# Side-chain replacements in a nanobody against a Sel1 repeat family protein

Target, a Sel1 repeat family protein: MSDNYDEGKAAYDARDYETAFTILKPLAEQGHAEAQYNLGIMYEFGQGIEQDSKEAAKWFYMAAEQGFVKAQYNLGAMYGNGEGVEKDSKEAAQWILMAAEQRHTDAQYKLGLIYGLCEDL

Starting nanobody, numbered sequentially along the chain: QVQLQESGGGLVQAGGSLRLSCAASGSDLIIEEVTWYRQAPGKQREWVATMFLHGLTFYASSVEGRFTLSRDNAKNTVYLQMNSLKPEDTAVYYCNLDIFNTNYWGQGTQVTVSS

Backbone model:
Amino acid sequence: MSDNYDEGKAAYDARDYETAFTILKPLAEQGHAEAQYNLGIMYEFGQGIEQDSKEAAKWFYMAAEQGFVKAQYNLGAMYGNGEGVEKDSKEAAQWILMAAEQRHTDAQYKLGLIYGLCEDL
Amino acid sequence: QVQLQESGGGLVQAGGSLRLSCAASGSDLIIEEVTWYRQAPGKQREWVATMFLHGLTFYASSVEGRFTLSRDNAKNTVYLQMNSLKPEDTAVYYCNLDIFNTNYWGQGTQVTVSS
């Protein structure tokens, strides 16, 4: 992976979204999970690129498949709401529970997520 | 740089309500994840609630139905509305905001619920 990720993040922090996108996109295409997640955010909110929830979901999916926990949560939420993807409560629950298991959260946190998924999805 | 200001704590009677705020300084912030924790004296920190980017929200069973997370993106502020407060809700409450892969913690705000 390139060491350019820090440059892309610095550009984003400076609100230079076009530069951030230019730097982060090749990293994401090369499989950099955190860059893939950040592209997902940028597409979701139209930062440096036209807003596109379907494109955001695709980048979150690639990061989620690599185990990037925040991407798994966000992808799960998008399936739960039908944003960028067709609504699918089962897919939502699977991604959210996978993320929770990786985070090694305390028992109360895990039970709260499981309980919420059973009631709302 | 992003700085957090927590507020809204205090002393309240059982059955009362409080609204905690956690405000982030800066412009054009995207708050990716909001988590509230609390810690009572002599106890381990416990998770209270989490809201993810697209509004999906989860609560600890001990607070579900009584606490509500919300956010005002225009003000970069997140809120924890705490209703029907009980003495066992007494704790220092901490907000954690995840903004573009960086976690920011508040200093904590005391909530005290008297019987």

All structures and effects on binding were computational predictions rather than measurements.

(1) N101D, in CDR3, left predicted binding essentially unchanged and was not retained. Asn101 had hydrogen-bonded to target Tyr5, Glu34, Asn38 and Lys70. Aspartate formed a salt bridge with Lys70 but lay near the negatively charged Glu34, so attraction and repulsion may have cancelled.

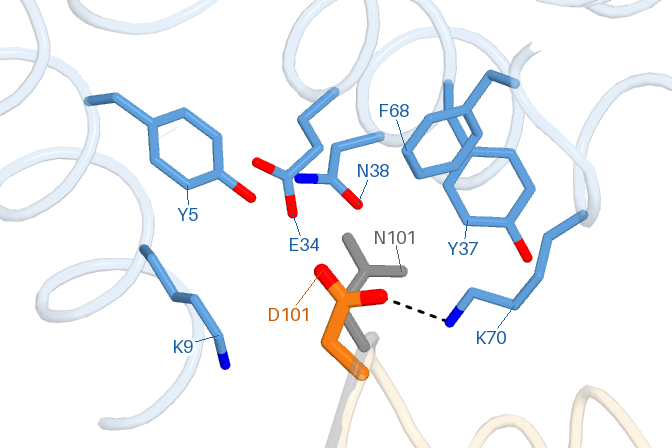
N101D is shown near target Tyr5, Glu34, Asn38 and Lys70, with the old side chain gray, the new one orange and target residues blue. Only one of the repeated predictions is pictured each time, with dashes for its possible hydrogen bonds; only those that persist from model to model count as bonds in the text.

(2) With D98E and N101Y in CDR3, the modelled interface deteriorated. Glu98 kept the salt bridge to target Lys70 and added one to Arg103. Tyr101 lay against target Lys9, Glu34, Phe68 and Lys70 without the asparagine's hydrogen bonds, a plausible cost, although neither replacement was tested alone.

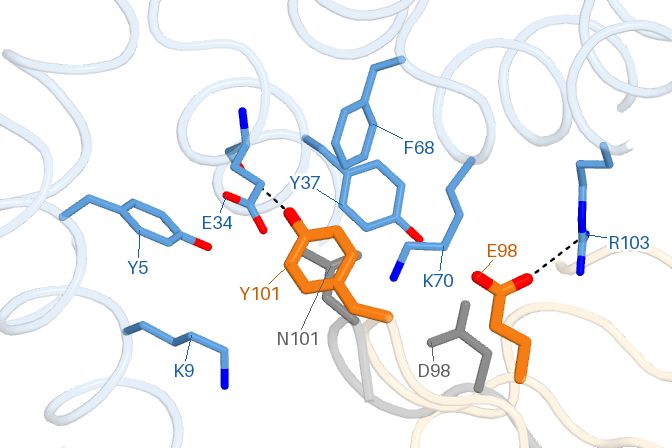
D98E and N101Y are shown with target Glu34, Phe68, Lys70 and Arg103.

(3) The CDR1 pair S27T and D28S made no appreciable difference to predicted binding and was set aside. A backbone hydrogen bond from position 27 to target Arg15 disappeared, and position 28 now only grazed that arginine, suggesting that these contacts contributed little.

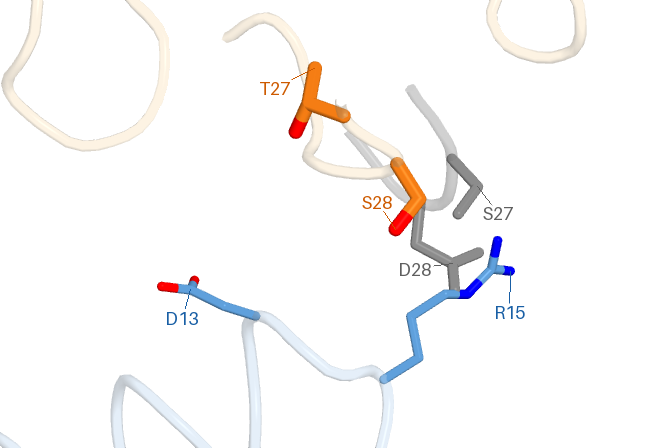
S27T and D28S are shown near target Asp13 and Arg15, with the old binder overlaid on the new pose.

(4) E33P, in CDR1, was predicted to weaken binding. Proline exchanged a salt bridge with target Arg103 for contact with Tyr73. The nanobody shifted, and its Glu32 lost contact with target Tyr37. Both the missing charge and proline's constrained backbone could have contributed.

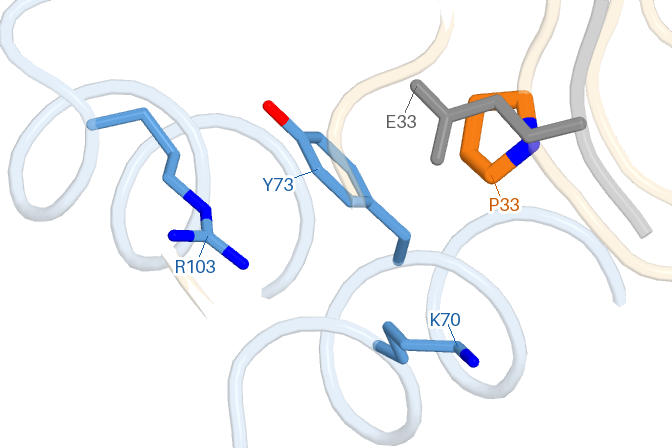
E33P is shown with target Lys70, Tyr73 and Arg103.

(5) H54Y, in CDR2, improved the modelled interface, and this candidate became the parent sequence. Tyrosine kept histidine's hydrogen bond to target Glu44 and contact with Met78, lost a backbone hydrogen bond to Asn81, and reached Phe60, Asn74 and Ala77. The larger ring probably filled this partly hydrophobic site better. Binder Phe100 also gained contacts with target Leu24, Ile41 and Met42.

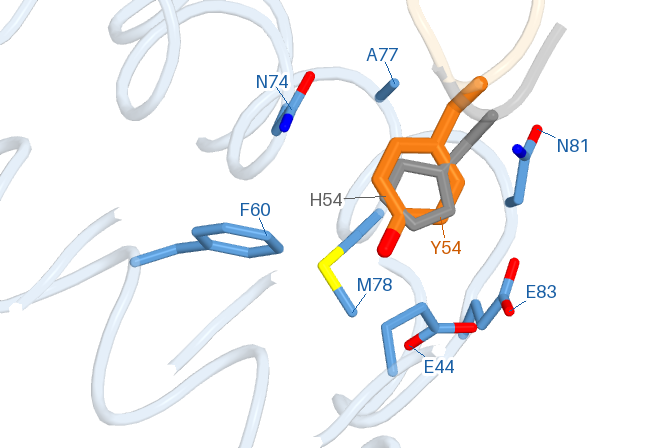
H54Y is shown among target Glu44, Phe60, Asn74, Ala77 and Met78.

(6) Combining Y54Q with the CDR3 replacement F100G was predicted to weaken binding greatly. Gln54 still touched target Ala77 and Met78, but not Glu44, Phe60 or Asn74. Phe100 had rested against target Lys9, Tyr12, Leu24, Asn38, Ile41 and Met42, whereas glycine scarcely reached Lys9. The pose shifted, and the costs of losing the two rings could not be separated.

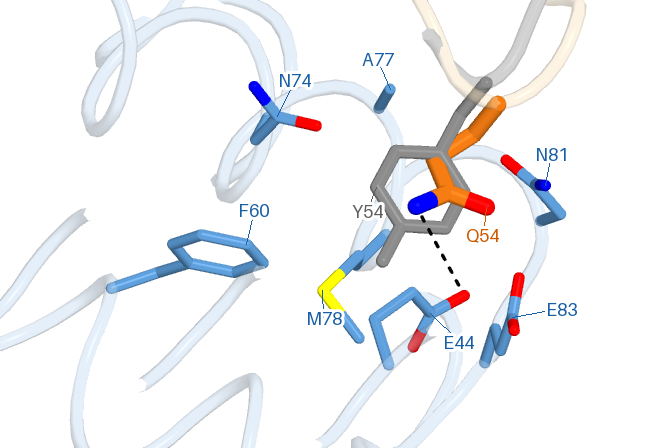
Y54Q is shown with target Glu44, Phe60, Ala77, Met78 and Asn81.

(7) The modelled interface deteriorated sharply with L53G and F100G. In the parent sequence, Leu53 of CDR2 lay against target Phe45 and Asn74, while Phe100 covered a largely hydrophobic patch. The candidate could not be placed reliably on the target, so lost nonpolar packing was only a likely explanation.

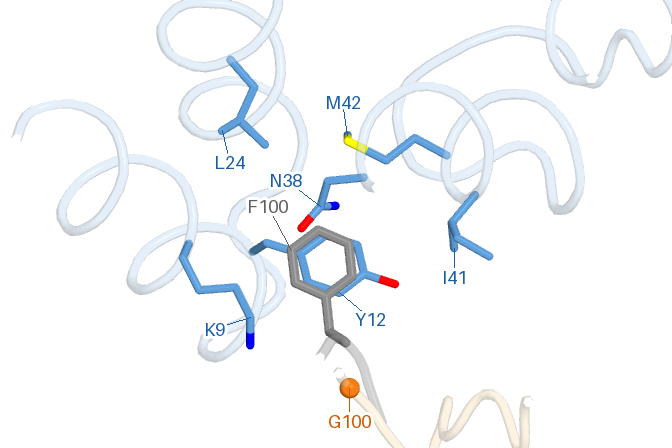
F100G is shown with target Tyr12, Leu24, Ile41 and Met42.

(8) F58W, in CDR2, left the modelled interface about as favorable as before, and the parent sequence stood. The larger ring stayed against target Tyr73 and touched Ala100 instead of Leu113, suggesting that either aromatic residue could serve.

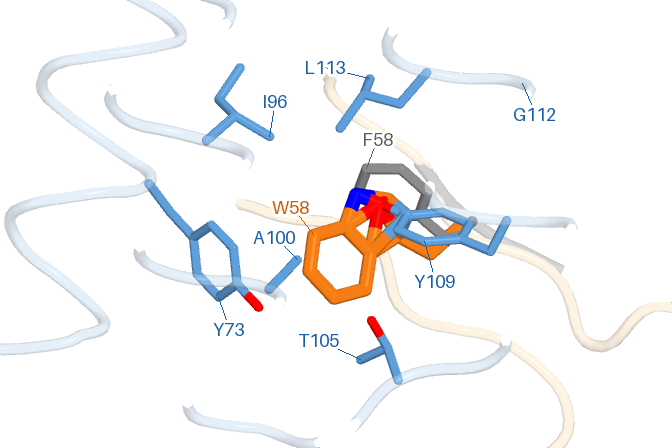
F58W is shown near target Tyr73, Ala100 and Leu113.

(9) V34A in CDR1 and F52Y in CDR2 were together predicted to strengthen binding, and both entered the parent sequence. Tyr52 preserved the ring contact with target Tyr73 and added a hydrogen bond to Arg103. Position 34 had no stable target contact before or after. The new bond offered an explanation, but an indirect effect of Ala34 could not be excluded.

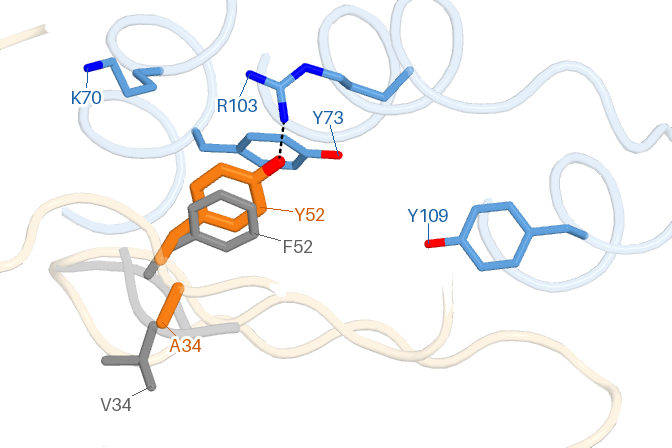
V34A and F52Y are shown with target Lys70, Tyr73 and Arg103.

(10) Y54E caused a large deterioration of the modelled interface. Glutamate kept contact with target Asn74 and Ala77 but lost Phe60, Met78 and the hydrogen bond to Glu44, and the nanobody moved. Its charge sat near target Glu44 and Glu83, so repulsion probably compounded the loss of the ring.

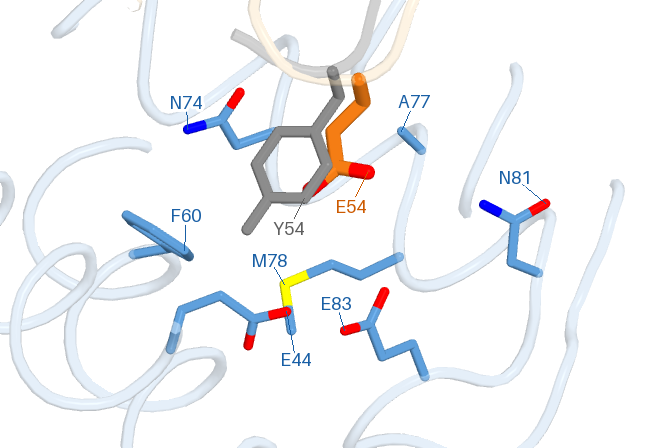
Y54E is shown with target Glu44, Phe60, Met78 and Glu83.

(11) Predicted binding was much weaker with L53Y and L56R in CDR2. Tyr53 retained target Phe45 but not Asn74. Arg56 made no lasting contact, whereas leucine had lain against target Tyr73, Ala77 and Ile96, a nonpolar surface presumably ill suited to a charge. Binder Tyr54 also lost target Glu44 and Met78, which either neighboring replacement might have caused.

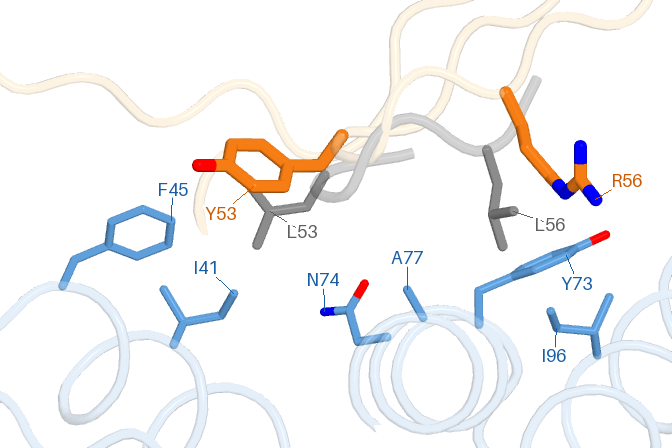
L53Y and L56R are shown with target Phe45, Tyr73, Asn74, Ala77 and Ile96.

(12) E32W, in CDR1, was predicted to weaken binding severely. Tryptophan touched target Tyr37, Asn38 and Ile41 but gave up glutamate's hydrogen bond to Tyr37 and salt bridge to Lys70. Binder Phe100 also lost target Leu24 and Ile41, possibly through crowding by the bulky indole.

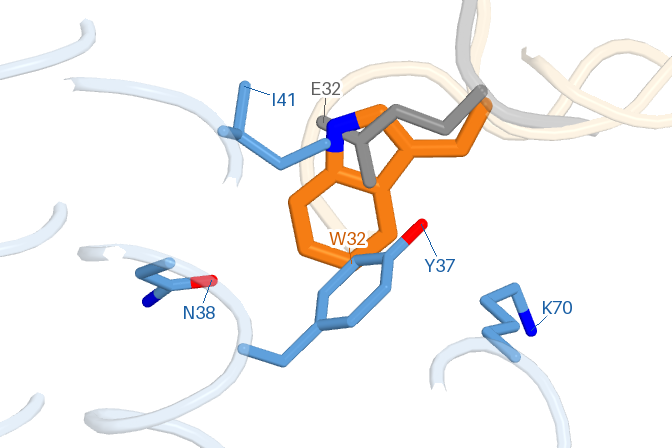
E32W is shown among target Tyr37, Asn38, Ile41 and Lys70.

(13) With N101H, the modelled interface deteriorated. Histidine kept hydrogen bonds to target Asn38 and Lys70, lost the one to Tyr5, and touched Phe68. Binder Phe100 lost its backbone hydrogen bond to target Lys9 and its contact with Leu24, suggesting that a ring at position 101 disturbed its neighbor.

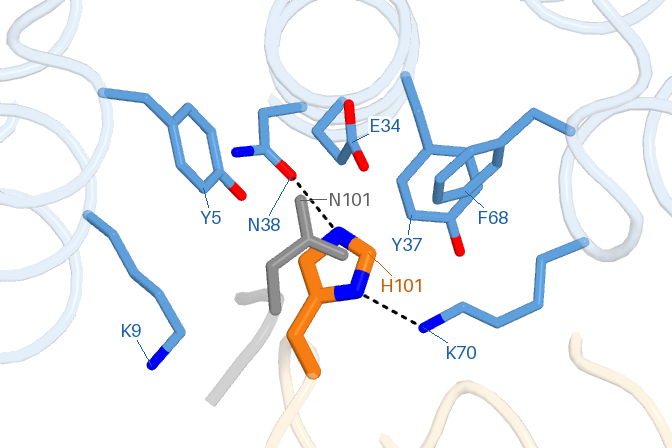
N101H is shown with target Tyr5, Asn38, Phe68 and Lys70.

(14) E32D was predicted to strengthen binding and was carried into the parent sequence. Aspartate preserved the hydrogen bond to target Tyr37 and the salt bridge to Lys70, while packing against Lys70 instead of Ile41. Binder Ile30 now reached target Ile41, and binder Glu33 and Tyr52 touched Lys70, although some CDR3 contacts were lost. The shorter acid may have let its neighbors settle closer.

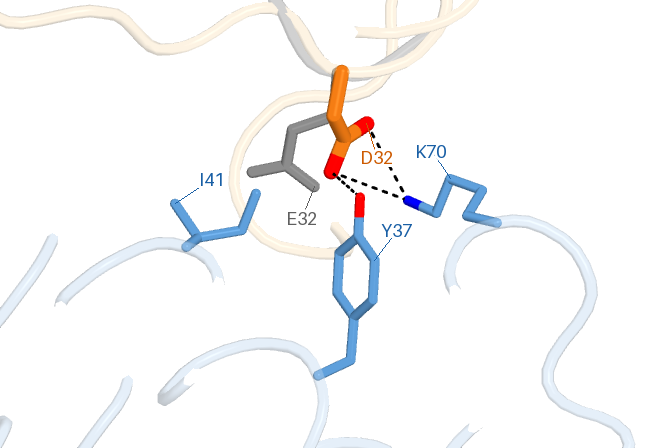
E32D is shown with target Tyr37, Ile41 and Lys70.

(15) The candidate carrying Y54F and F58P had weaker predicted binding. Phe54 retained all of tyrosine's packing but, lacking the hydroxyl, made no hydrogen bond to target Glu44. Pro58 touched target Tyr109 and Leu113 instead of Tyr73. The lost bond, the proline or both could have been responsible.

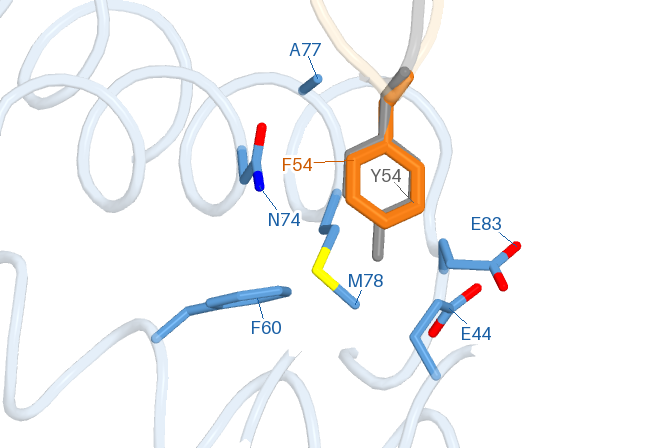
Y54F is shown among target Glu44, Phe60, Asn74 and Met78.

(16) Y54D with F58L made the modelled interface deteriorate greatly. Of tyrosine's target contacts, Asp54 kept only Ala77, and its charge lay near Glu83. Leu58 contacted target Tyr73, Tyr109 and Leu113. The resemblance to Y54E suggested that an acid was again unfavorable, although the effect of F58L was not isolated.

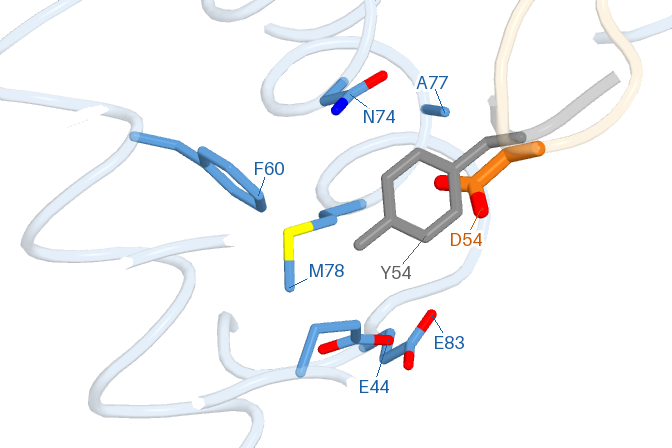
Y54D is shown with target Glu44, Ala77 and Glu83.

The best design was candidate 14, which combined E32D, V34A, F52Y and H54Y. Its interface was modelled with confidence, and it was predicted to bind far more strongly than the starting nanobody.

Final sequence: QVQLQESGGGLVQAGGSLRLSCAASGSDLIIDEATWYRQAPGKQREWVATMYLYGLTFYASSVEGRFTLSRDNAKNTVYLQMNSLKPEDTAVYYCNLDIFNTNYWGQGTQVTVSS

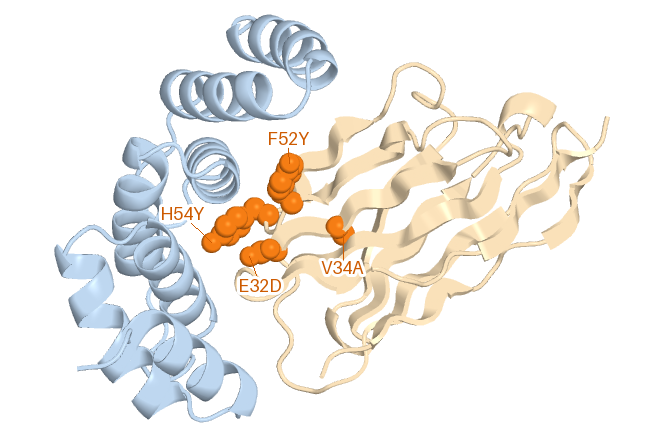
The final complex is shown with the target pale blue, the binder pale orange and the side chains that differ from the start as orange spheres.

Overall, the predictions favored two aromatic anchors on the binder. Tyr54 packed against target Phe60, Ala77 and Met78 while hydrogen-bonding to Glu44. Phe100 covered target Tyr12, Leu24, Ile41 and Met42, and binder Leu53 and Leu56 supplied further nonpolar contact, although these three residues were only replaced in pairs. Around target Lys70 and Arg103, the favored binder side chains were acidic or hydrogen-bonding: a short acid at 32, glutamate at 33, tyrosine at 52 (introduced with Ala34), and a compact asparagine or aspartate at 101.

Binder positions 27 and 28 tolerated small polar residues, and position 58 accepted tryptophan. The predictions disfavored an acid at 54 near target Glu44 and Glu83, tryptophan at 32, proline at 33, rings at 101, and paired replacements that removed Phe100 or the CDR2 leucines.